Scientist: The target is a cell wall protein from Trichodelitschia bisporula: MRFSVTSLLTFSSLAFSLPIEQQPNANPTETAIQQTTRGLKTLSNSLNALTARNADVVSLSSQIMRNGNGLTSIMREGAYQVRRGPDLNVNEALFLTQPVNDMITQTQQTTQSWSASKRIIIGSGGKTVTLNILNDHLAAAAEFSDAMVAKMPALAKSTAQLYGTRAKMLIETAINEFKRS

The starting antibody Fv, numbered sequentially along each chain, is: VH: DVQLQESGPSLVKPSQTLSLTCSVTGDAYLFLDLSWIRKFPGNRLEYMGYVDIIGNAYYNPSLKSRISITRDTSKNQYYLDLNSVTTEDTATYYCANNLGEYWGQGTLVTVSA VL: DIVLTQSPATLSVTPGNSVSLSCRASQSVSSALHWYQQKSHESPRLLIKFATTRESGIPSRFSGSGSGTDFTLSINSVETEDFGMYFCQQMYYQTYTFGGGTKLEIK

Modelled complex:
């Protein structure tokens, strides 16, 4: 099918050059992964600020709680949107390999931020609140992982399940560290 | 279906490097985390390490100073190199995906003078 | 590293009877525990993944249970084709490990 330059540009503008947010659910799984990674990074940054010299522990504790609960909401909304979206074909799943790896890497970094902040959080009386946040993260991560696996092509389901298990393991590591005195 | 096949020498001398190749054919190699596992005489299995879907490698700490696992996605091949072998490295070597859904047939490697 | 201890080392059973095989982890592996069968001269075969999920094509007489540190593979009404080695494997963290195995043999 051949078009003039004007027709091709117009067609591209309508179908292929529109911002991804204007194309409803073209790739809700990628969006959910990216939003989760940003939420993890935001939480990690607020945790890292606790260990800085001159840290305002009261203000940062409130921010950490807000970011922690926000991450739970991001993951649960992501799981919901993934379940409503289409099944992924092989090419779509291939494009997710780097985003998924980035999300796991950020989960590991955020777990390290929890660990580094543990003494300050416990000393400030935040142990129970933090365990509640982390348990919510674990449950939401399980929901998100199950939603992603359900939408993956058959060829990618086992690998997706493995990576979901890695994410849950990282969160469980943080939980176990806070459970220890 | 995905098929895996190990290839390489069946006899290696002590102190040399054992080099094996896992060739992957079939439909779904693109999402494959590829593991190397060995079975010693006496039926003990040892997980040696794996390479993930983006090429990062993870090794059994007992082997970490001697082992390298790499891949060449253009050839659909995965490689095991084990340096400085001794007779205690005599085993049947397998490649498999991480969940063990697909296994090679195994290749016996004997380390002997 | 996470050590997996399988017991018993050998289990003798008459076909038709049921058995349970144990795998105990030195620390929690959550549900990241898998079960394999290996018959003589064959590659290992995945039976159960993630502690409880039977792999496609595995007979329903095989089932897995447990989480954390204590795991069980159950075989209801053992058939003659079930004799061989059984291994558990953890995939909880980057460094995966196998148990020492249980040999299932005819009584």
């Amino acid at each position: 099918m051949r078009f003039s330059v004007t027709s091709l540009l117009t067609f591209s503008s309508l179908a292929f050059s529109l911002p991804i947010e204007q194309q409803p659910n073209a790739n809700p799984t990628e969006t959910a992964i990216q939003q989760t990674t940003r939420g993890l990074k935001t939480l990690s940054n607020s945790l890292n600020a606790l260990t800085a010299r001159n840290a305002d522990v009261v203000s940062l504790s409130s921010q950490i709680m807000r970011n922690g609960n926000g991450l739970t909401s991001i993951m649960r909304e992501g799981a919901y949107q993934v379940r409503r979206g289409p099944d992924l074909n092989v090419n779509e799943a291939l494009f997710l390999t780097q985003p998924v790896n980035d999300m796991i890497t950020q989960t590991q970094q955020t777990t390290q931020s929890w660990s580094a902040s543990k003494r300050i959080i416990i000393g400030s009386g935040g142990k129970t609140v933090t365990l509640n946040i982390l348990n919510d993260h674990l449950a939401a991560a399980a929901e998100f992982s199950d939603a992603m696996v359900a939408k993956m092509p058959a060829l990618a389901k086992s690998t997706a399940q493995l990576y979901g298990t890695r994410a849950k393991m990282l969160i469980e590591t943080a939980i176990n560290e806070f459970k220890r005195s | 279906d995905v098929q895996l096949q190990e290839s390489g020498p069946s006899l290696v001398k002590p102190s040399q490097t054992l080099s094996l190749t896992c060739s992957v054919t079939g439909d779904a190699y693109l999402f494959l985390d590829l593991s190397w596992i060995r079975k010693f005489p006496g039926n003990r299995l040892e997980y040696m390490g794996y390479v993930d879907i983006i090429g990062n490698a993870y090794y059994n700490p007992s082997l970490k100073s001697r082992i390298s696992i790499t891949r060449d996605t253009s050839k659909n091949q995965y490689y095991l190199d084990l340096n400085s072998v001794t007779t205690e490295d005599t085993a049947t070597y397998y490649c498999a995906n991480n969940l063990g859904e697909y296994w090679g047939q195994g290749t016996l490697v004997t380390v002997s003078a | 590293d996470i050590v997996l201890t399988q017991s018993p080392a050998t289990l003798s059973v008459t076909p038709g009877n049921s058995v349970s095989l144990s795998c105990r982890a030195s620390q929690s592996v959550s549900s990241a525990l898998h079960w394999y069968q290996q018959k003589s001269h064959e590659s290992p075969r995945l039976l159960i993944k993630f502690a409880t999920t039977r792999e496609s094509g595995i007979p329903s007489r095989f089932s897995g249970s447990g989480s954390g540190t204590d795991f069980t593979l159950s075989i209801n009404s053992v058939e003659t084709e079930d004799f061989g080695m059984y291994f558990c494997q953890q995939m909880y963290y980057q460094t995966y490990t196998f148990g020492g195995g249980t040999k299932l043999e005819i009584k």

Colleague: Every structure and binding outcome here is computed rather than measured.

Scientist: The first mutant changes L:alanine 32 to serine and L:tyrosine 92 to isoleucine, with L: and H: marking the antibody's chains and target residues unprefixed. What happens?

Colleague: It ranks lower, so the starting design stays. L:Tyr92 in CDR-L3 rested against Met169, while L:Ala32 in CDR-L1 only grazed Thr165. Losing the aromatic ring may matter, but the mutant's placement is too uncertain to tell.

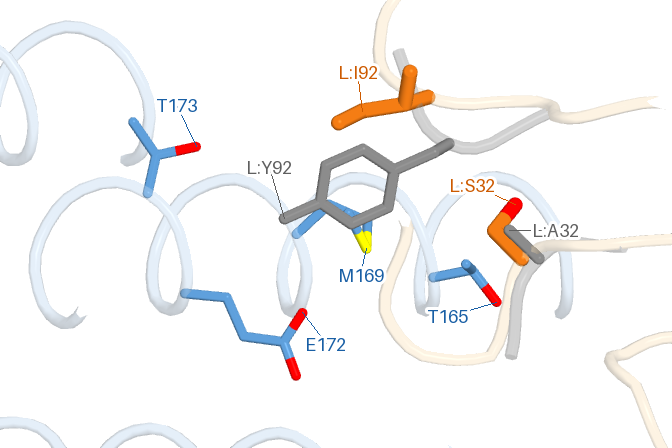
L:tyrosine 92 to isoleucine and L:alanine 32 to serine near Thr165 and Met169, with old side chains gray, new ones orange and target residues blue. In every panel, a dashed line is a polar contact in that particular model; some don't hold up in repeat predictions, and the text doesn't count them.

Scientist: What about H:phenylalanine 31 to leucine with H:isoleucine 53 to leucine?

Colleague: Predicted affinity is higher, making this the running best. In CDR-H1, H:Leu31 keeps the ring's contacts with Ala93, Leu94 and Ala156 and the backbone hydrogen bond to Thr159, but gives up Val90, Thr97 and Leu155. In CDR-H2, H:Leu53 keeps Thr97 and leaves Tyr163. H:Ala28 now reaches Val90, so the leucines may let the loops settle better.

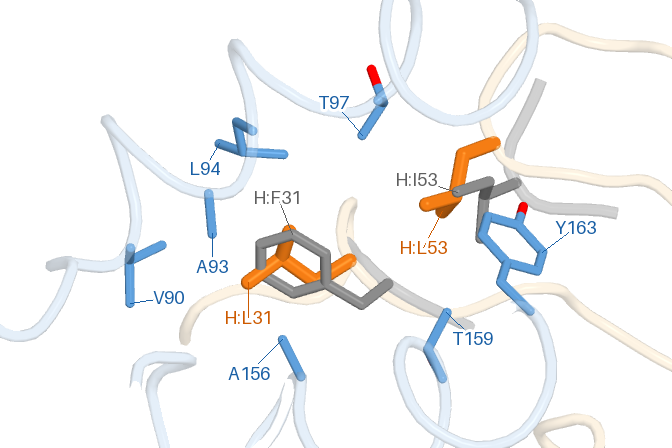
H:phenylalanine 31 to leucine and H:isoleucine 53 to leucine beside Ala93, Leu94, Thr97 and Ala156.

Scientist: And H:leucine 32 to glutamine with H:isoleucine 54 to valine?

Colleague: Predicted binding is improved, and both carry forward. H:Gln32 brushes Thr159 as well as Leu155, and the shorter H:Val54 adds Gln98 to its contact with Asn101. Elsewhere, L:Tyr96 gains a hydrogen bond to Arg166. Neither change can be credited alone.

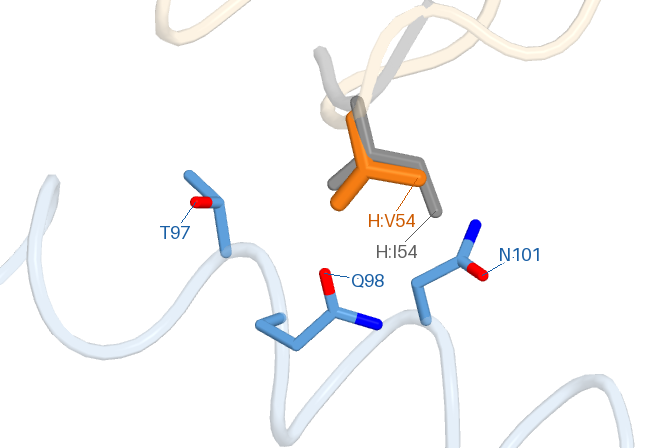
H:isoleucine 54 to valine beside Gln98 and Asn101.

Scientist: How does L:phenylalanine 50 to glutamine fare with L:tyrosine 92 to lysine?

Colleague: It ranks far lower and is dropped. In the running best, L:Phe50 in CDR-L2 lies against Thr165, and L:Tyr92 covers Met169 and hydrogen-bonds to Thr173. Flexible polar side chains may replace those rings poorly, though no reliable arrangement emerges to show it.

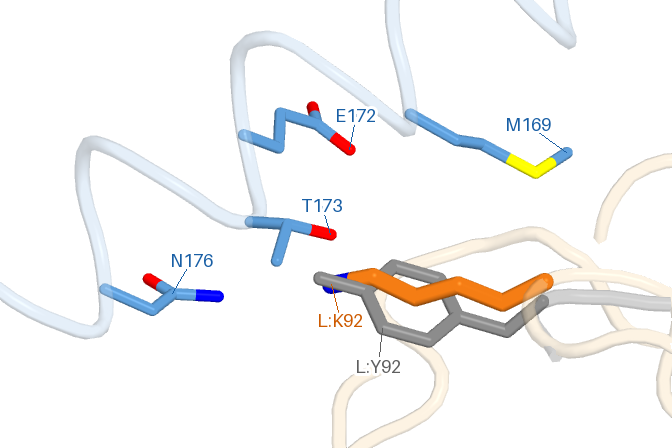
L:tyrosine 92 to lysine near Met169, Glu172 and Thr173, with the mutant overlaid on the earlier design's pose.

Scientist: Suppose we change H:aspartate 33 to phenylalanine and L:methionine 91 to tyrosine?

Colleague: That mutant is predicted to bind more weakly, so neither stays. H:Asp33 formed a salt bridge with Arg166 and a hydrogen bond with Tyr163, which phenylalanine cannot supply. Both new rings lean on Leu162, previously only skimmed by L:Met91, but that apparently fails to repay the polar losses.

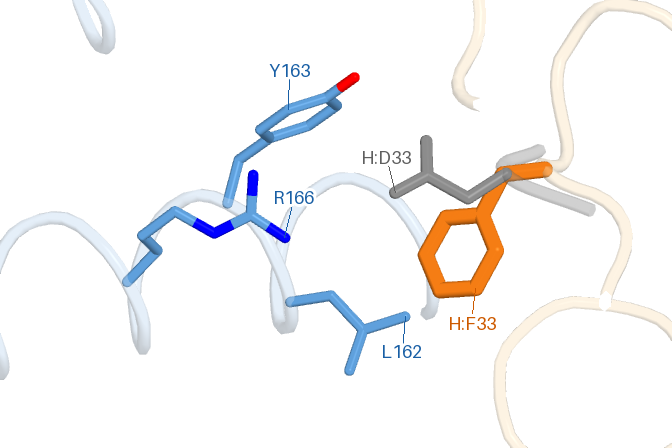
H:aspartate 33 to phenylalanine among Leu162, Tyr163 and Arg166.

Scientist: What comes of L:alanine 32 to tryptophan with L:methionine 91 to phenylalanine?

Colleague: Predicted binding is sharply reduced, leaving the running best in place. L:Trp32 trades alanine's contact with Met169 for Lys168 and a hydrogen bond to Thr165, which L:Phe91 also touches. Meanwhile, L:Tyr96 loses Arg166 and H:Ala28 loses Val90. The added bulk may shift the antibody on the helices.

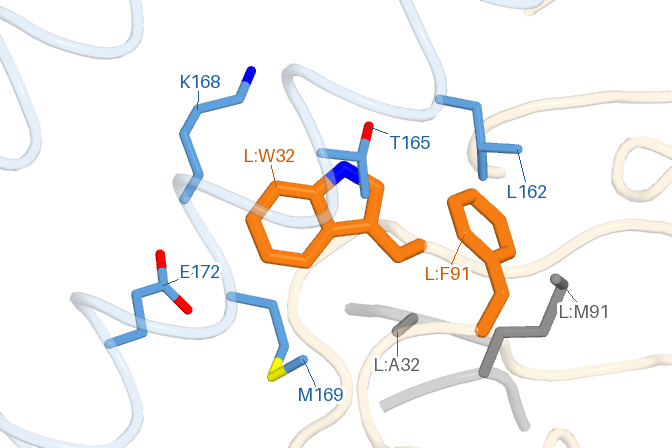
L:alanine 32 to tryptophan and L:methionine 91 to phenylalanine near Thr165, Lys168 and Met169.

Scientist: And H:aspartate 33 to glutamate on its own?

Colleague: Predicted affinity is higher, and glutamate joins the running best. It keeps the same interactions with Tyr163 and Arg166, while H:Leu99 regains a contact with Ser158. The extra methylene may let the acid reach its partners more comfortably.

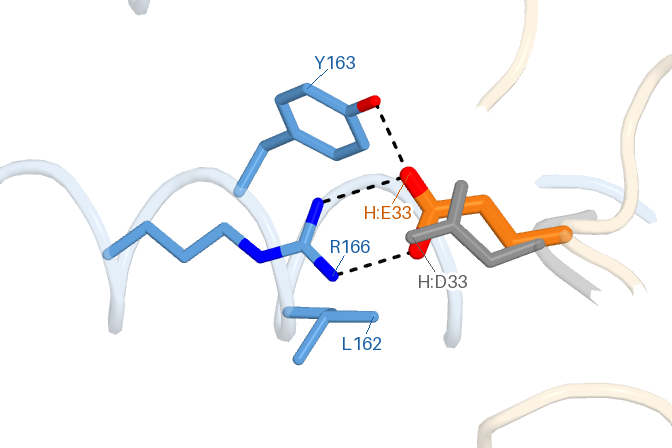
H:aspartate 33 to glutamate beside Tyr163 and Arg166.

Scientist: What about H:alanine 28 to serine with L:serine 30 to aspartate?

Colleague: Predicted binding is essentially unchanged, and neither is kept. H:Ser28 touches Val90 as alanine did. L:Asp30 swaps a faint contact with Glu172 for a salt bridge to Lys168, whose benefit may be offset by the cost of shedding water.

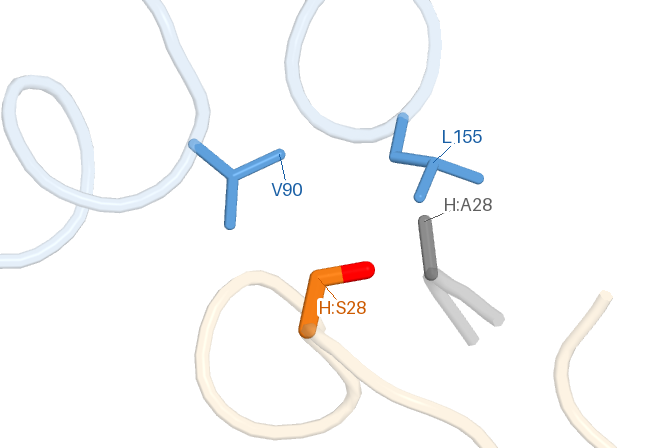
H:alanine 28 to serine near Val90 and Leu155.

Scientist: How about H:leucine 31 to glutamine with H:tyrosine 50 to valine?

Colleague: Predicted affinity is much lower, so both are discarded. H:Leu31 occupied the nonpolar patch of Ala93, Leu94 and Ala156, and H:Tyr50 in CDR-H2 lay along Arg166 and hydrogen-bonded to it. An amide seems ill suited to that patch, and valine has no hydroxyl, but the mutant cannot be placed with confidence.

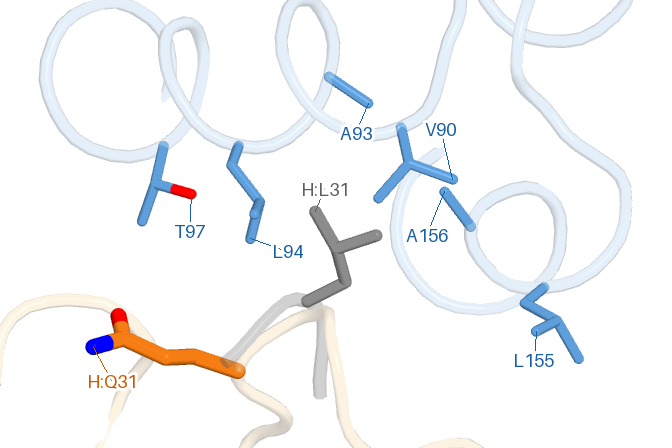
H:leucine 31 to glutamine near Ala93, Leu94 and Ala156.

Scientist: What does L:threonine 53 to glutamine do alone?

Colleague: It ranks about level, so the running best stands. Threonine had no consistent partner, whereas the longer glutamine hydrogen-bonds to Gln161 from CDR-L2. That bond may simply replace one with water.

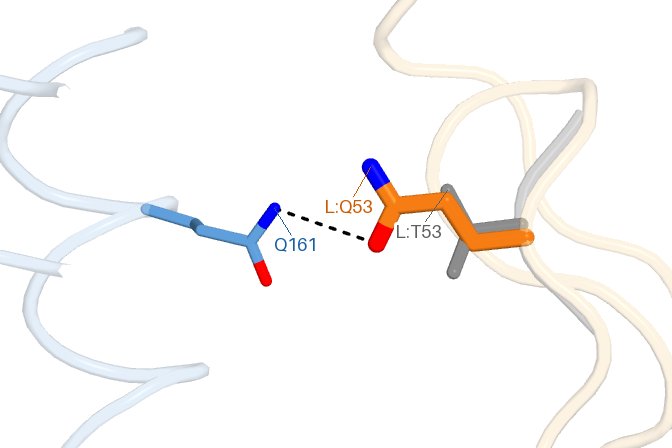
L:threonine 53 to glutamine beside Gln161.

Scientist: And H:glutamate 33 to aspartate with L:lysine 49 to arginine?

Colleague: This one is predicted to bind far more weakly and is set aside. H:Asp33 holds Tyr163 but loses the Arg166 salt bridge. In the framework, L:Arg49 hydrogen-bonds to Gln161, where lysine just grazed Ser158. Aspartate managed that bridge earlier, so its shorter reach is unlikely to be the whole explanation.

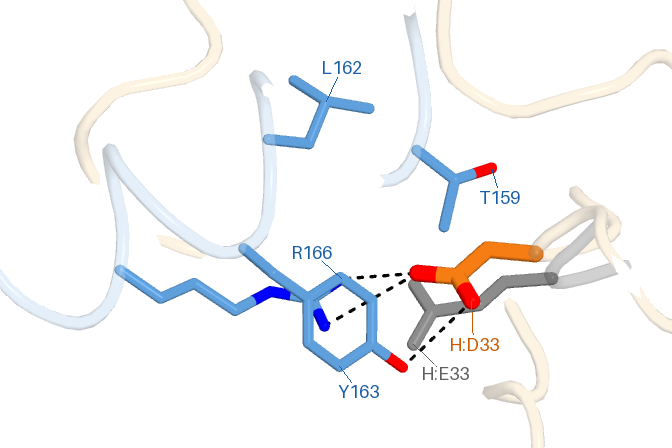
H:glutamate 33 to aspartate beside Tyr163 and Arg166.

Scientist: What happens with H:leucine 99 to alanine plus L:threonine 53 to glutamine?

Colleague: It ranks higher and becomes the running best. H:Ala99 in CDR-H3 still touches Ser158, and L:Gln53 again bonds to Gln161. H:Gln32 now hydrogen-bonds to Thr159 as H:Leu31 lets go of it, L:Ser30 bonds to Lys168, and L:Phe50 meets Leu162. Since L:Gln53 alone made little difference, alanine probably helps, alone or through the pairing, perhaps by allowing a closer approach.

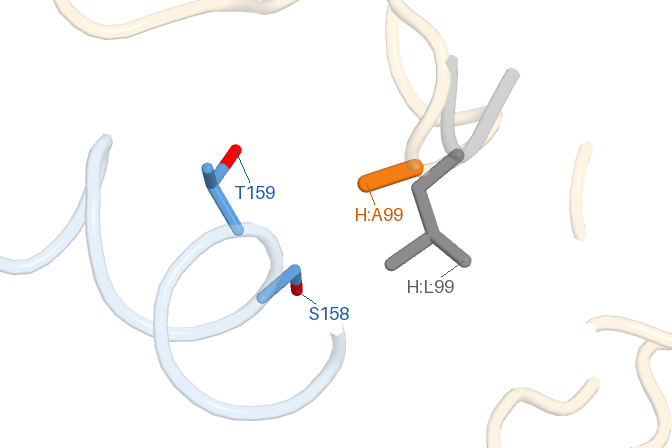
H:leucine 99 to alanine beside Ser158 and Thr159.

Scientist: What of H:leucine 34 to tryptophan with H:asparagine 98 to threonine?

Colleague: Predicted affinity is about the same, and neither carries forward. Position 34 makes no lasting target contact either way, and H:Thr98 meets Leu162 as asparagine did. Nearby gains, such as H:Leu30 against Leu94, may balance the lost contacts with Val90 and Lys168.

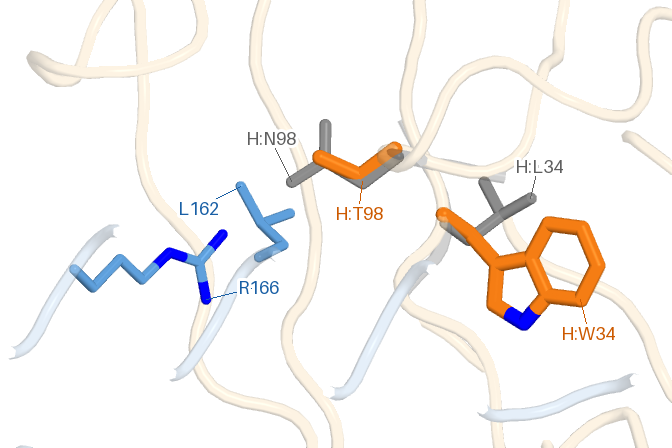
H:asparagine 98 to threonine and H:leucine 34 to tryptophan, shown with Leu162 and Arg166.

Scientist: And H:leucine 31 to phenylalanine with H:leucine 53 to isoleucine?

Colleague: Predicted binding is reduced, so the leucines stay. The ring spreads onto Val90, Thr97 and Leu155 again and restores the backbone bond to Thr159. However, H:Ile53 and H:Gln32 both lose Thr159, H:Ala28 loses Val90, and H:Asn98 loses Leu162. Broader contact at one position seems to come at its neighbours' expense.

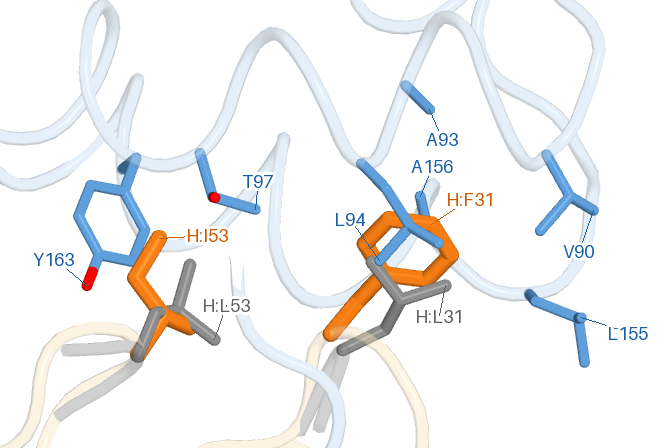
H:leucine 31 to phenylalanine and H:leucine 53 to isoleucine near Leu94, Thr97 and Tyr163, with the old binder overlaid on the new pose.

Scientist: How does H:leucine 31 to asparagine fare with L:phenylalanine 50 to serine?

Colleague: It ranks lower, and both are dropped. H:Asn31 leaves Ala93 and Ala156 and only skims Leu94 and Thr159. L:Ser50 loses Leu162 and hardly reaches Gln161. Both changes remove nonpolar surface, which plausibly explains the decline.

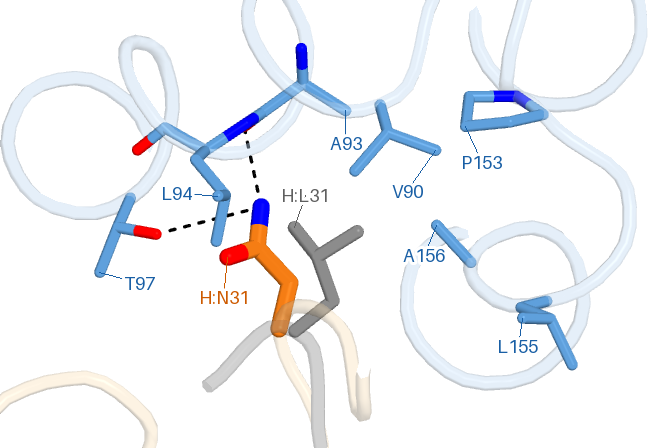
H:leucine 31 to asparagine near Ala93, Leu94 and Ala156.

Scientist: Which design is best overall?

Colleague: The one carrying H:Leu31, H:Gln32, H:Glu33, H:Leu53, H:Val54, H:Ala99 and L:Gln53. It ranks far higher than the start, with a confidently predicted interface: VH: DVQLQESGPSLVKPSQTLSLTCSVTGDAYLLQELSWIRKFPGNRLEYMGYVDLVGNAYYNPSLKSRISITRDTSKNQYYLDLNSVTTEDTATYYCANNAGEYWGQGTLVTVSA VL: DIVLTQSPATLSVTPGNSVSLSCRASQSVSSALHWYQQKSHESPRLLIKFATQRESGIPSRFSGSGSGTDFTLSINSVETEDFGMYFCQQMYYQTYTFGGGTKLEIK

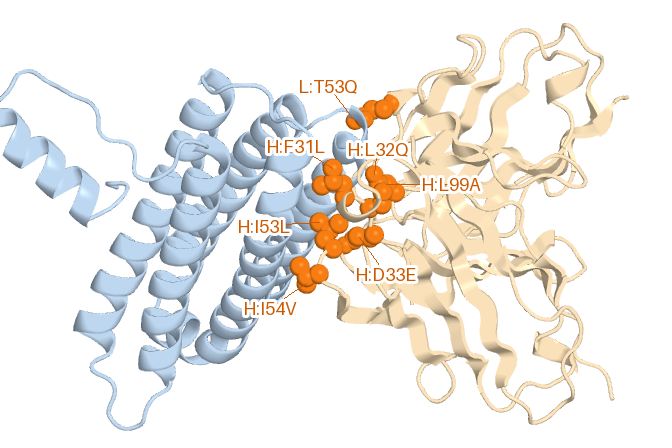
The final complex, with the target pale blue, the binder pale orange and side chains that differ from the start as orange spheres.

Scientist: So what does this target want from a binder?

Colleague: The predictions favor leucines at H:31, against Ala93, Leu94 and Ala156, and at H:53, against Thr97, Thr159 and Tyr163. They favor an acid at H:33, preferably glutamate, engaging Tyr163 and Arg166, with H:Tyr50 and L:Tyr96 also bonding to that arginine. The best design has polar H:Gln32 at Thr159, compact H:Val54 at Gln98 and Asn101, and small H:Ala99 at Ser158. It keeps aromatic rings at L:50, over Gln161 and Leu162, and L:92, over Met169.

The predictions argue against polar side chains at H:31, removing those rings or the acid, and added bulk at L:32 and L:91, though this evidence comes from paired changes. An extra hydrogen bond or salt bridge does not by itself raise predicted affinity.